User: The target is a bacterial phosphoesterase.

Target sequence: MTRLFITADIHGSLNTWMTIKGLMKPADCLVIAGDLFDTRYGNYSHTDFQPEFIKEDIQKLSQKVYYVYGNCDVPSFFPGYGSTLGFTTLGKNIFLHHGHGTPPIPENTDVIISGHTHCCCLEKKGAQVFMNPGSLTNPRNNVYTYGIIDKFKAEIWDLKTGRSLGAMDL

Starting binder: QSEIFEIYSDFIDEMIEKLRDAMDENGGGISEEEVTKIFKKQLKKFKKKYGKKPAKMLSEKIFRNVYENLLIVARNRRRQERRDRQ

Modelled complex:
Amino acid sequence: MTRLFITADIHGSLNTWMTIKGLMKPADCLVIAGDLFDTRYGNYSHTDFQPEFIKEDIQKLSQKVYYVYGNCDVPSFFPGYGSTLGFTTLGKNIFLHHGHGTPPIPENTDVIISGHTHCCCLEKKGAQVFMNPGSLTNPRNNVYTYGIIDKFKAEIWDLKTGRSLGAMDL
Amino acid sequence: QSEIFEIYSDFIDEMIEKLRDAMDENGGGISEEEVTKIFKKQLKKFKKKYGKKPAKMLSEKIFRNVYENLLIVARNRRRQERRDRQ
């Protein structure tokens, strides 16, 4: 059964990238709400900062990848993407953006996914579900999280405890 | 620099593959002892293939962090699998 593995704000961390790969299942789609690489501001002297490795490795994934640029990404480093992405999967219309801007949300969007704040959020506003998966690299609230969306629900998971922090029915 | 990244990539890719295979065979969960066993075996294989100096240069924080995160990953996958079966 297909599910979406939702993350954001990896910022070139090899440790985070390997953690994500270990958490993913073969049938998962990977969704990244920006700031995957952070080649604009990243510290190349830090051994965990490995954007080139991540760029090569993500292209080898058999899983479908949905990705948008964040404010810390340089598009020429990993070309072919945009700042927003609308797609349909699991019978839902999903809108993906990083959250550093205010793009218009397409009509009939069911799920809005963003990042940028490094703090997880899962809210329902009318018929729409808003998810920010937080960050597995450097969360501002010191809670390391990722999101999972399947046919029935959207959910935030705490990496360190291995427990769900909350879910919303779709 | 390029050589170090290739060596590091080999170790990480092989380790994740072995961990994933073991977790899949055990219904989505493995013990900390099994994770430790896999990690030690892959590190020994890595040192044999590339010598001890590259392993020492990479093993201080990165290998420890990978090991610790693999333990966390095993726990997360087990909890998710248990939830999915309910």
């Amino acid at each position: 059964m297909t599910r979406l593995f939702i993350t954001a704000d990896i910022h070139g961390s090899l440790n985070t990238w390997m953690t994500i790969k270990g958490l993913m299942k073969p049938a998962d789609c990977l969704v990244i709400a920006g700031d995957l690489f952070d080649t604009r501001y990243g510290n190349y002297s830090h051994t965990d900062f490995q954007p080139e490795f991540i760029k090569e490795d993500i292209q080898k994934l058999s899983q479908k990848v949905y990705y948008v640029y964040g404010n810390c990404d340089v598009p020429s480093f990993f070309p072919g993407y945009g700042s927003t992405l609308g797609f349909t999967t699991l019978g839902k219309n999903i809108f993906l953006h990083h959250g550093h801007g205010t793009p218009p949300i397409p009509e009939n969007t069911d799920v809005i996914i963003s990042g940028h704040t490094h703090c997880c959020c899962l809210e329902k506003k009318g018929a729409q579900v808003f998810m920010n998966p937080g960050s597995l690299t450097n969360p501002r609230n010191n809670v390391y999280t990722y999101g999972i969306i399947d046919k029935f629900k959207a959910e935030i998971w705490d990496l360190k405890t291995g427990r769900s922090l909350g879910a919303m029915d779709l | 620099q390029s050589e170090i990244f290739e060596i590091y990539s080999d170790f990480i890719d092989e380790m994740i593959e072995k961990l994933r295979d073991a977790m899949d065979e055990n219904g989505g969960g493995i013990s900390e002892e099994e994770v430790t066993k896999i990690f030690k075996k892959q590190l020994k294989k890595f040192k044999k293939k590339y010598g001890k100096k590259p392993a020492k240069m990479l093993s201080e924080k990165i290998f420890r962090n990978v090991y610790e995160n693999l333990l966390i990953v095993a726990r997360n996958r087990r909890r998710q699998e248990r939830r999915d079966r309910q």

Advisor: All structures and outcomes here are computed predictions, not laboratory measurements.

User: What do the binder substitutions Arg77→Ser and Gln80→Phe do together?

Advisor: Predicted affinity falls, and the starting design stays the baseline. Both sit on helix 4, where Arg77 grazes the target's Gly22, Leu23 and Met24, and Gln80 grazes its Arg3. The candidate has no reliable bound structure, and either substitution could be responsible.

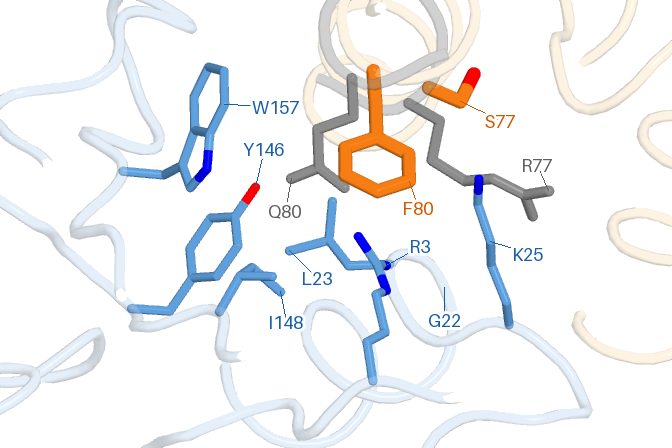
Arg77→Ser and Gln80→Phe near the target's Arg3, Leu23 and Trp157, with old side chains gray, new ones orange and target residues blue. Dashes in these pictures mark polar contacts in a single prediction; the text goes by what most predictions agree on, which may be fewer bonds.

User: What about Glu81→Pro with Asp84→Glu?

Advisor: The pair lowers predicted affinity and is dropped. In the baseline, Glu81 has no stable target contact, while Asp84 forms a salt bridge with the target's Lys25. The candidate cannot be placed with confidence. Proline may disrupt helix 4, but its effect is not separated from that of the longer acid.

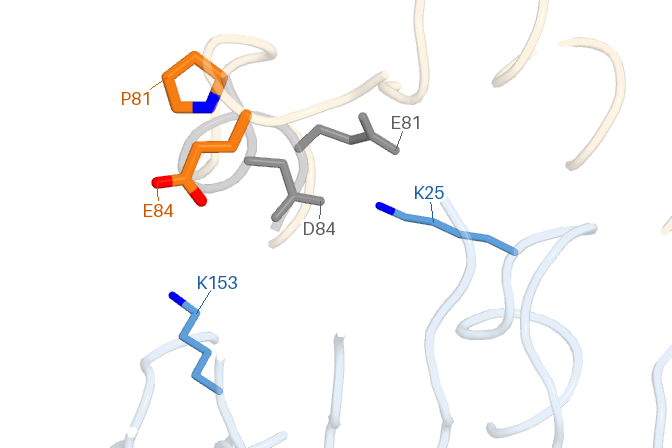
Glu81→Pro and Asp84→Glu with the target's Lys25 and Lys153.

User: And Gln80→Met?

Advisor: Predicted affinity holds level, so the baseline stands. Where glutamine brushes the target's Arg3, the nonpolar methionine rests against its Trp157. Elsewhere, binder Phe5 loses contact with the target's Gln50, and binder Arg79 moves away from the like charge of its Arg163. These changes may offset one another.

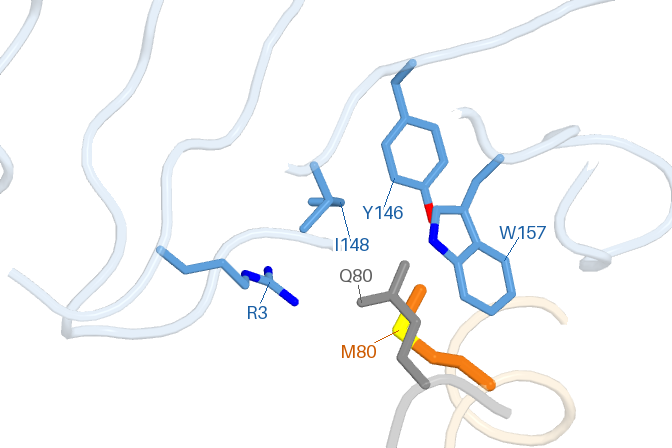
Gln80→Met with the target's Arg3, Tyr146, Ile148 and Trp157.

User: How does Asn76→Tyr fare?

Advisor: Predicted affinity drops, and Asn76 stays. This helix 4 asparagine lies against the target's Leu23 and Leu159 and hydrogen-bonds to the Leu159 backbone. With tyrosine, no dependable binding mode emerges. Its long ring and hydroxyl may be too much for that space.

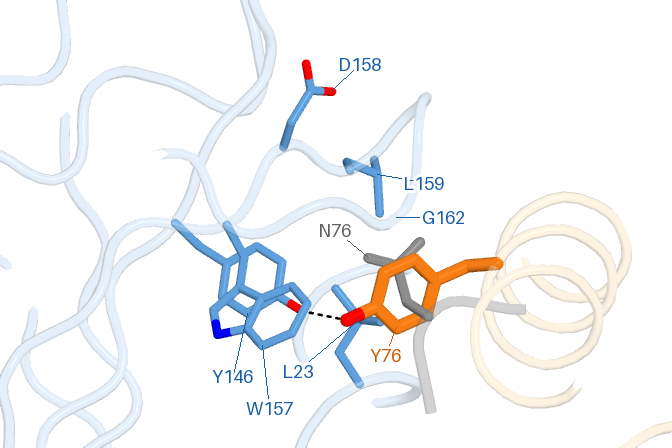
Asn76→Tyr with the target's Leu23, Tyr146 and Leu159.

User: What happens with Glu81→Asn?

Advisor: Predicted affinity is essentially unchanged, and the substitution is not kept. Neither side chain holds a lasting target contact, so the negative charge seems dispensable in this baseline. On helix 1, binder Tyr8 loses contact with the target's Leu14, at no evident cost.

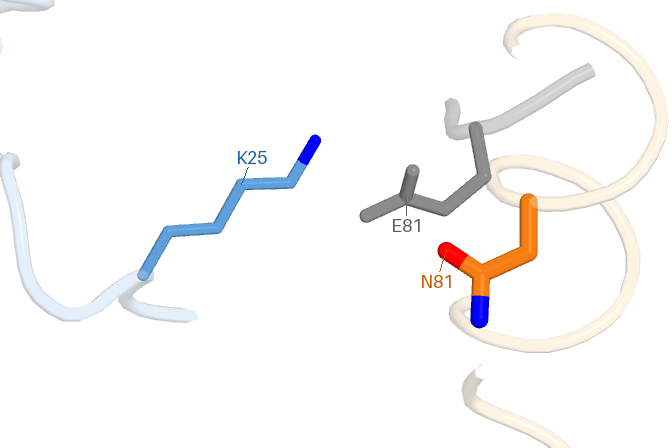
Glu81→Asn with the target's Lys25.

User: And Glu6→Arg?

Advisor: Predicted affinity rises, making this candidate the baseline. Position 6, on helix 1, has no persistent target contact before or after, so contacts do not explain the gain. Reversing the charge might alter longer-range electrostatics or the helix itself.

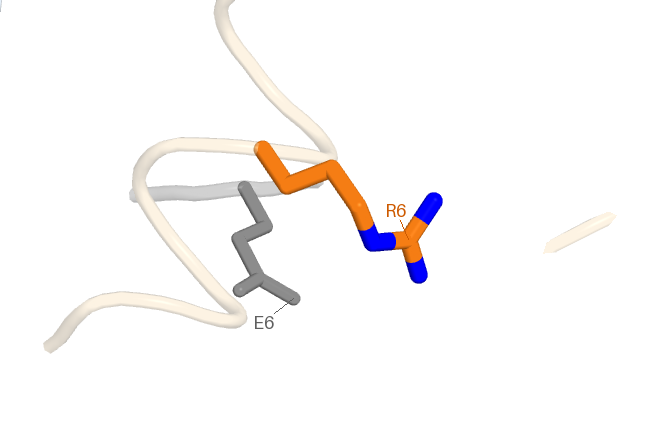
Glu6→Arg, with no target residue close enough to be drawn.

User: What comes of Phe5→Leu with Asn69→His?

Advisor: Together they reduce predicted affinity, and neither is kept. In this baseline, Phe5 on helix 1 has no firm target contact, and Asn69 on helix 4 only skims the target's Asn15 and Thr19. The candidate's placement is too uncertain to show which substitution matters.

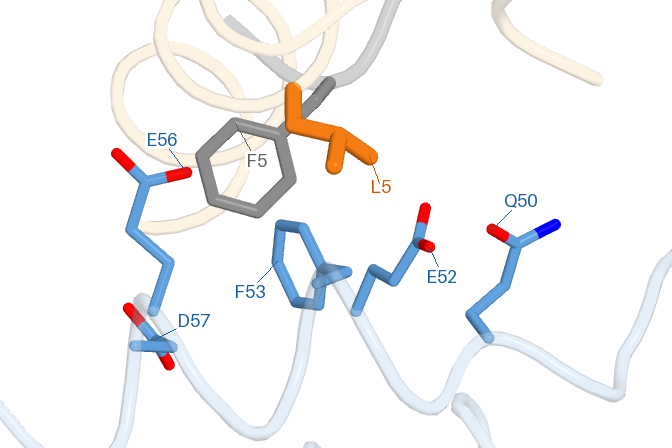
Phe5→Leu with the target's Gln50, Phe53 and nearby acidic residues.

User: What does Arg77→Lys do?

Advisor: Predicted affinity falls, so Arg77 remains. The arginine now lies against the target's Leu23, whereas the lysine candidate has no trustworthy bound arrangement. Since both are positive, arginine's reach or flat guanidinium group may matter more than charge alone. That would also fit the earlier pair containing serine.

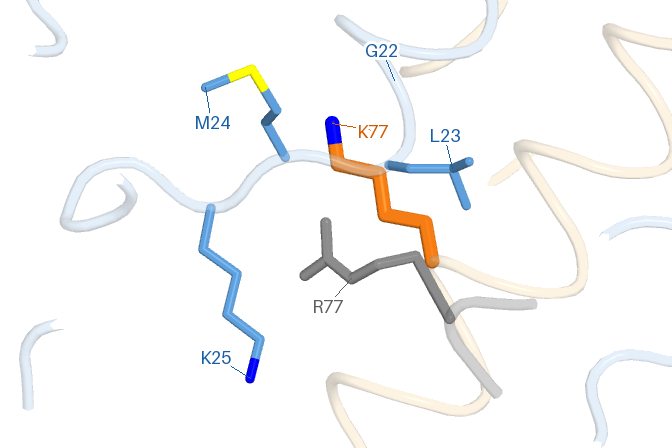
Arg77→Lys with the target's Gly22, Leu23, Met24 and Lys25.

User: How about Asn69→Ile?

Advisor: It raises predicted affinity and joins Arg6 in the baseline. Isoleucine touches the target's Asn15 and Thr19 as lightly as asparagine does, but binder Asn76 gains contact with the target's Tyr146. A nonpolar side chain here may help seat helix 4, though the local contacts reveal little.

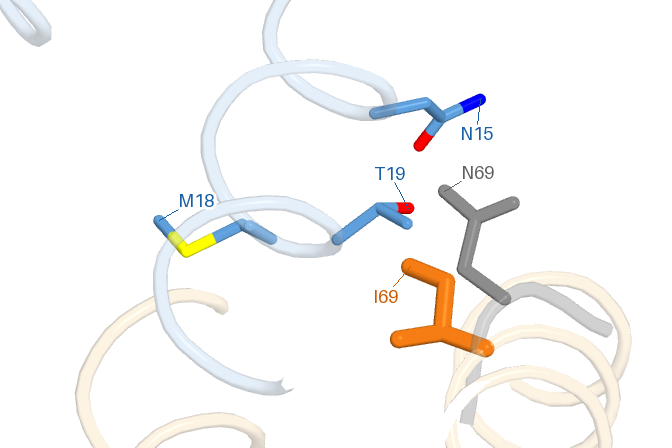
Asn69→Ile with the target's Asn15, Met18 and Thr19.

User: And Arg75→Asn with Arg79→Glu?

Advisor: Predicted affinity barely moves, and the baseline is retained. On helix 4, Arg75 hydrogen-bonds to the backbone of the target's Lys160 and leans on its Thr161; asparagine bonds to the Thr161 backbone instead. Arg79 bonds to that same Thr161 backbone and lies against the target's Gly162 and positively charged Arg163; glutamate keeps only the Gly162 contact.

Binder Arg77 also gains a bond to the target's Met24 backbone, while binder Glu81 loses a salt bridge that it makes with the target's Lys25 in this baseline. Relief of charge repulsion may balance the lost contacts.

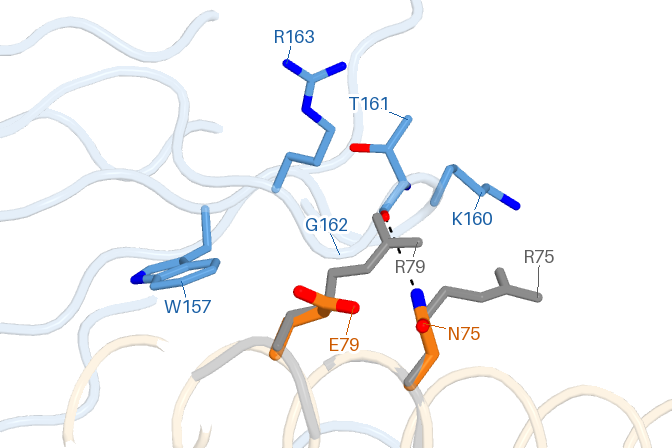
Arg75→Asn and Arg79→Glu with the target's Lys160, Thr161, Gly162 and Arg163.

User: What about Arg75→Lys with Gln80→Glu?

Advisor: Predicted affinity falls sharply, and both are discarded. Lys75 keeps the bond to the target's Lys160 backbone but loses contact with its Thr161. Gln80 by now hydrogen-bonds to the target's Arg3 and Tyr146 and rests on its Trp157; glutamate trades this for salt bridges with Arg3 and Lys25.

Binder Asn65 and Ile69 settle against the target's Asn15 and Thr19, respectively, but binder Asn76 loses its packing on the target's Tyr146 and Leu159, and binder Glu81 loses its salt bridge. The new charge pairs may pull helix 4 out of position, although neither substitution is isolated.

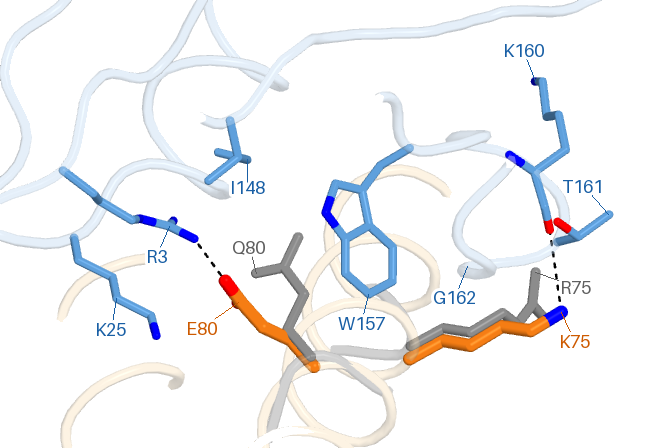
Arg75→Lys and Gln80→Glu with the target's Arg3, Lys25, Trp157 and Lys160.

User: How do Asn76→Ile and Arg83→Phe fare?

Advisor: The drop in predicted affinity is large, so the baseline stays. Asn76 nestles among the target's Leu23, Tyr146 and Leu159, hydrogen-bonding to Tyr146 and the Leu159 backbone. Arg83, further along helix 4, pairs with the target's Glu155 and lies on its Trp157. No credible complex is predicted for the candidate. Neither new side chain can make those polar interactions, a plausible cause that cannot be assigned to just one.

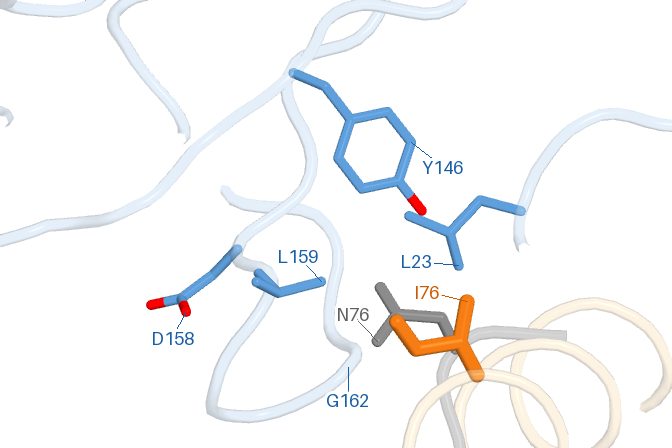
Asn76→Ile with the target's Leu23, Tyr146 and Leu159.

User: And Glu68→Arg?

Advisor: Predicted affinity declines, and Glu68 is kept. Neither residue at this helix 4 position engages the target consistently, leaving the loss unexplained by contacts. The same charge reversal helps at position 6, so its effect depends on location.

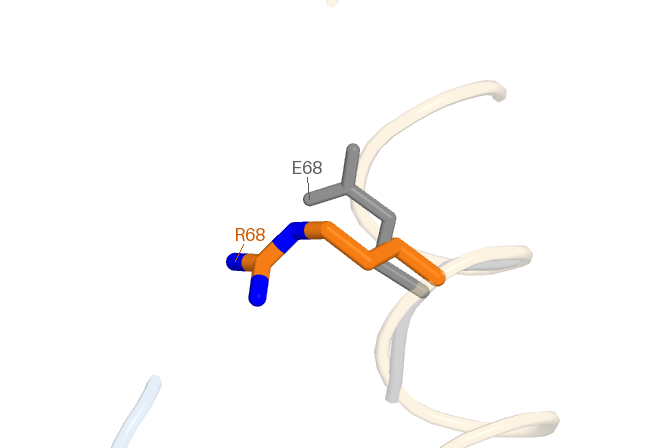
Glu68→Arg, with no target residue near enough to be shown.

User: What do Ser9→Val and Asn76→His do?

Advisor: Predicted affinity rises, and both enter the baseline. On helix 1, Val9 meets the target's Phe53 as serine does, but with a nonpolar surface better suited to an aromatic ring. His76 preserves the asparagine's contacts and adds packing on the target's Gly162 and a hydrogen bond to its Asp158 backbone. Binder Phe5 also reaches the target's Phe53, and binder Arg75 replaces Arg79 against its Gly162.

Histidine may fit because it is smaller than tyrosine and, unlike isoleucine, can hydrogen-bond through its side chain. Still, the gain belongs to the pair.

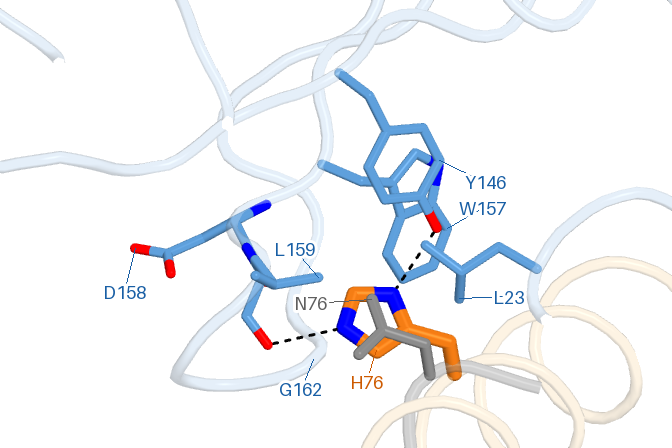
Asn76→His with the target's Leu23, Tyr146, Asp158, Leu159 and Gly162.

User: What about Arg75→Gln?

Advisor: Predicted affinity stays about the same, and the baseline keeps Arg75. Arginine bonds to the target's Lys160 backbone and rests on its Gly162, while glutamine only brushes the stretch from Leu159 to Gly162. Binder His76 also loses its bond to the target's Asp158 backbone. These particular contacts appear to contribute little.

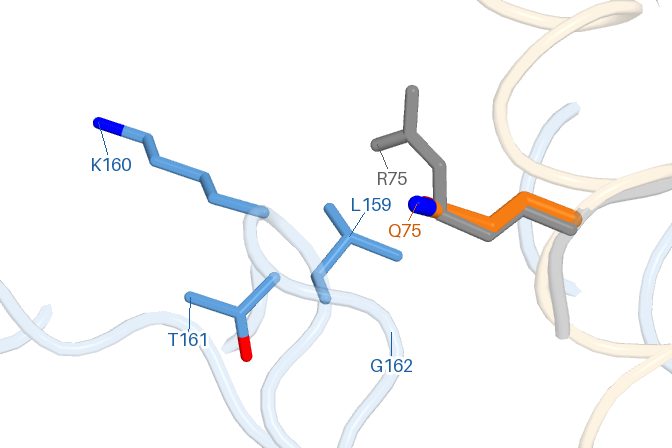
Arg75→Gln with the target's Leu159, Lys160, Thr161 and Gly162.

User: And Ser2→Arg with Phe5→Thr?

Advisor: There is no clear shift in predicted affinity, and neither is adopted. Position 2 stays free of lasting target contacts. Phe5 lies against the target's Leu14, Gln50 and Phe53, whereas the smaller threonine merely grazes Leu14 and Gln50. Binder Val9 gains contact with the target's Met18, which may compensate. Binder Arg6 also nears the like charge of the target's Lys60, and binder His76 loses its bond to the target's Asp158.

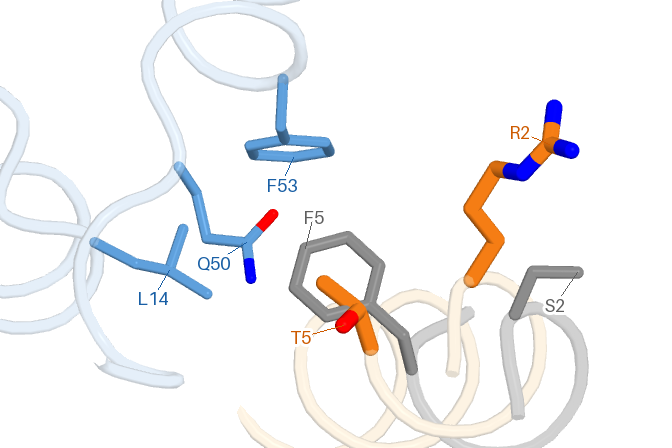
Ser2→Arg and Phe5→Thr with the target's Leu14, Gln50 and Phe53.

User: How does Asp13→Asn fare?

Advisor: It lowers predicted affinity, so Asp13 stays. This helix 1 aspartate forms a salt bridge with the target's Lys21; neutral asparagine instead hydrogen-bonds to its Lys21 and Asp57. Binder Ile16, Ile69 and Val73 gain packing, but binder Arg75 loses its hold on the target's Lys160 and Gly162, and binder His76 its bond to the target's Asp158. Since Arg75→Gln gives up those same contacts without clear cost, the missing salt bridge is the likelier cause.

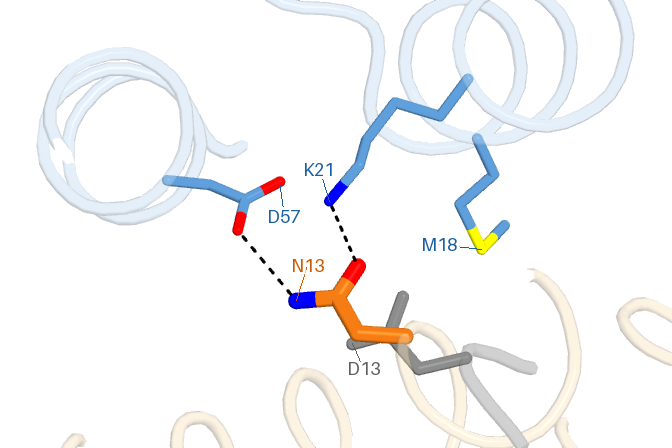
Asp13→Asn with the target's Met18, Lys21 and Asp57.

User: What happens with Arg78→Lys and Gln80→Glu?

Advisor: Predicted affinity falls steeply, and the baseline is unchanged. Position 78 has no regular target contact either way. Glu80 again exchanges glutamine's hydrogen bonds and Trp157 packing for salt bridges with the target's Arg3 and Lys25, while binder Glu81 loses its bridge to that lysine. Added packing by binder Arg75, Arg79 and Arg83 does not make up for it. Glu80 is common to this loss and the one with Arg75→Lys, making it the leading suspect, though it never appears alone.

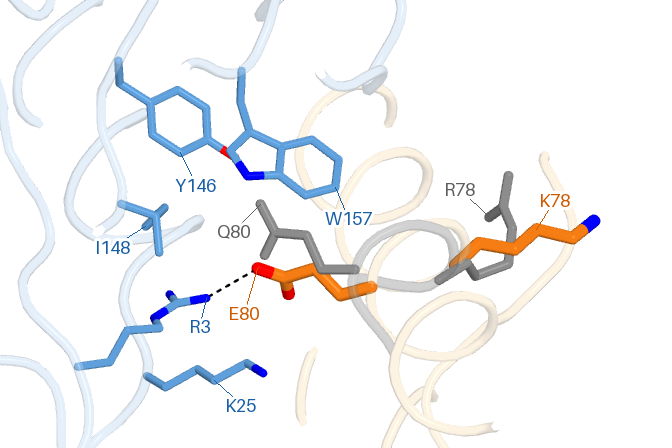
Arg78→Lys and Gln80→Glu with the target's Arg3, Lys25, Tyr146 and Trp157.

User: Which design is best overall?

Advisor: It is the baseline carrying Glu6→Arg, Ser9→Val, Asn69→Ile and Asn76→His. Its predicted affinity is far above the starting design's, and its interface is modelled with confidence.

Final binder: QSEIFRIYVDFIDEMIEKLRDAMDENGGGISEEEVTKIFKKQLKKFKKKYGKKPAKMLSEKIFRNVYEILLIVARHRRRQERRDRQ

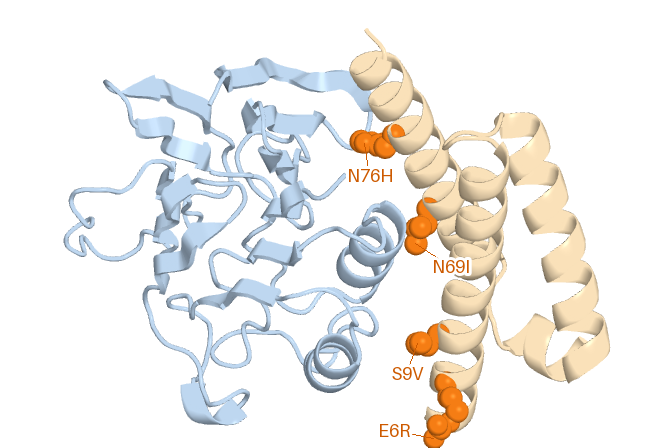
The whole final complex, with the target pale blue, the binder pale orange and side chains that differ from the start as orange spheres.

User: What does this target want from a binder?

Advisor: The predictions favor nonpolar packing from helices 1 and 4, supported by well-placed polar groups. On binder helix 1, Tyr8, Val9, Ile12 and Ile16 cover the target's Leu14, Phe53, Met18 and Gly22, respectively. Binder position 13 is best left acidic, facing the target's Lys21, whose backbone also bonds to binder Arg20.

On helix 4, binder Ile72 and Val73 lie against the target's Leu159 and Leu23. The predictions favor a compact hydrogen-bonding side chain at binder position 76, with histidine in the best design, and arginine at 77. Position 80 suits neutral glutamine or methionine against the target's Trp157, and binder Arg83 pairs with the target's Glu155. Arg6 and Ile69 help the binder without close target contacts, while positions 5, 75, 79 and 81 tolerate some change.

The predictions argue against binder Tyr76, Lys77, Asn13 and Arg68. With less certainty, because they appear only in pairs, they also disfavor Pro81, the combination of Ile76 and Phe83, and especially Glu80, despite the salt bridges it forms.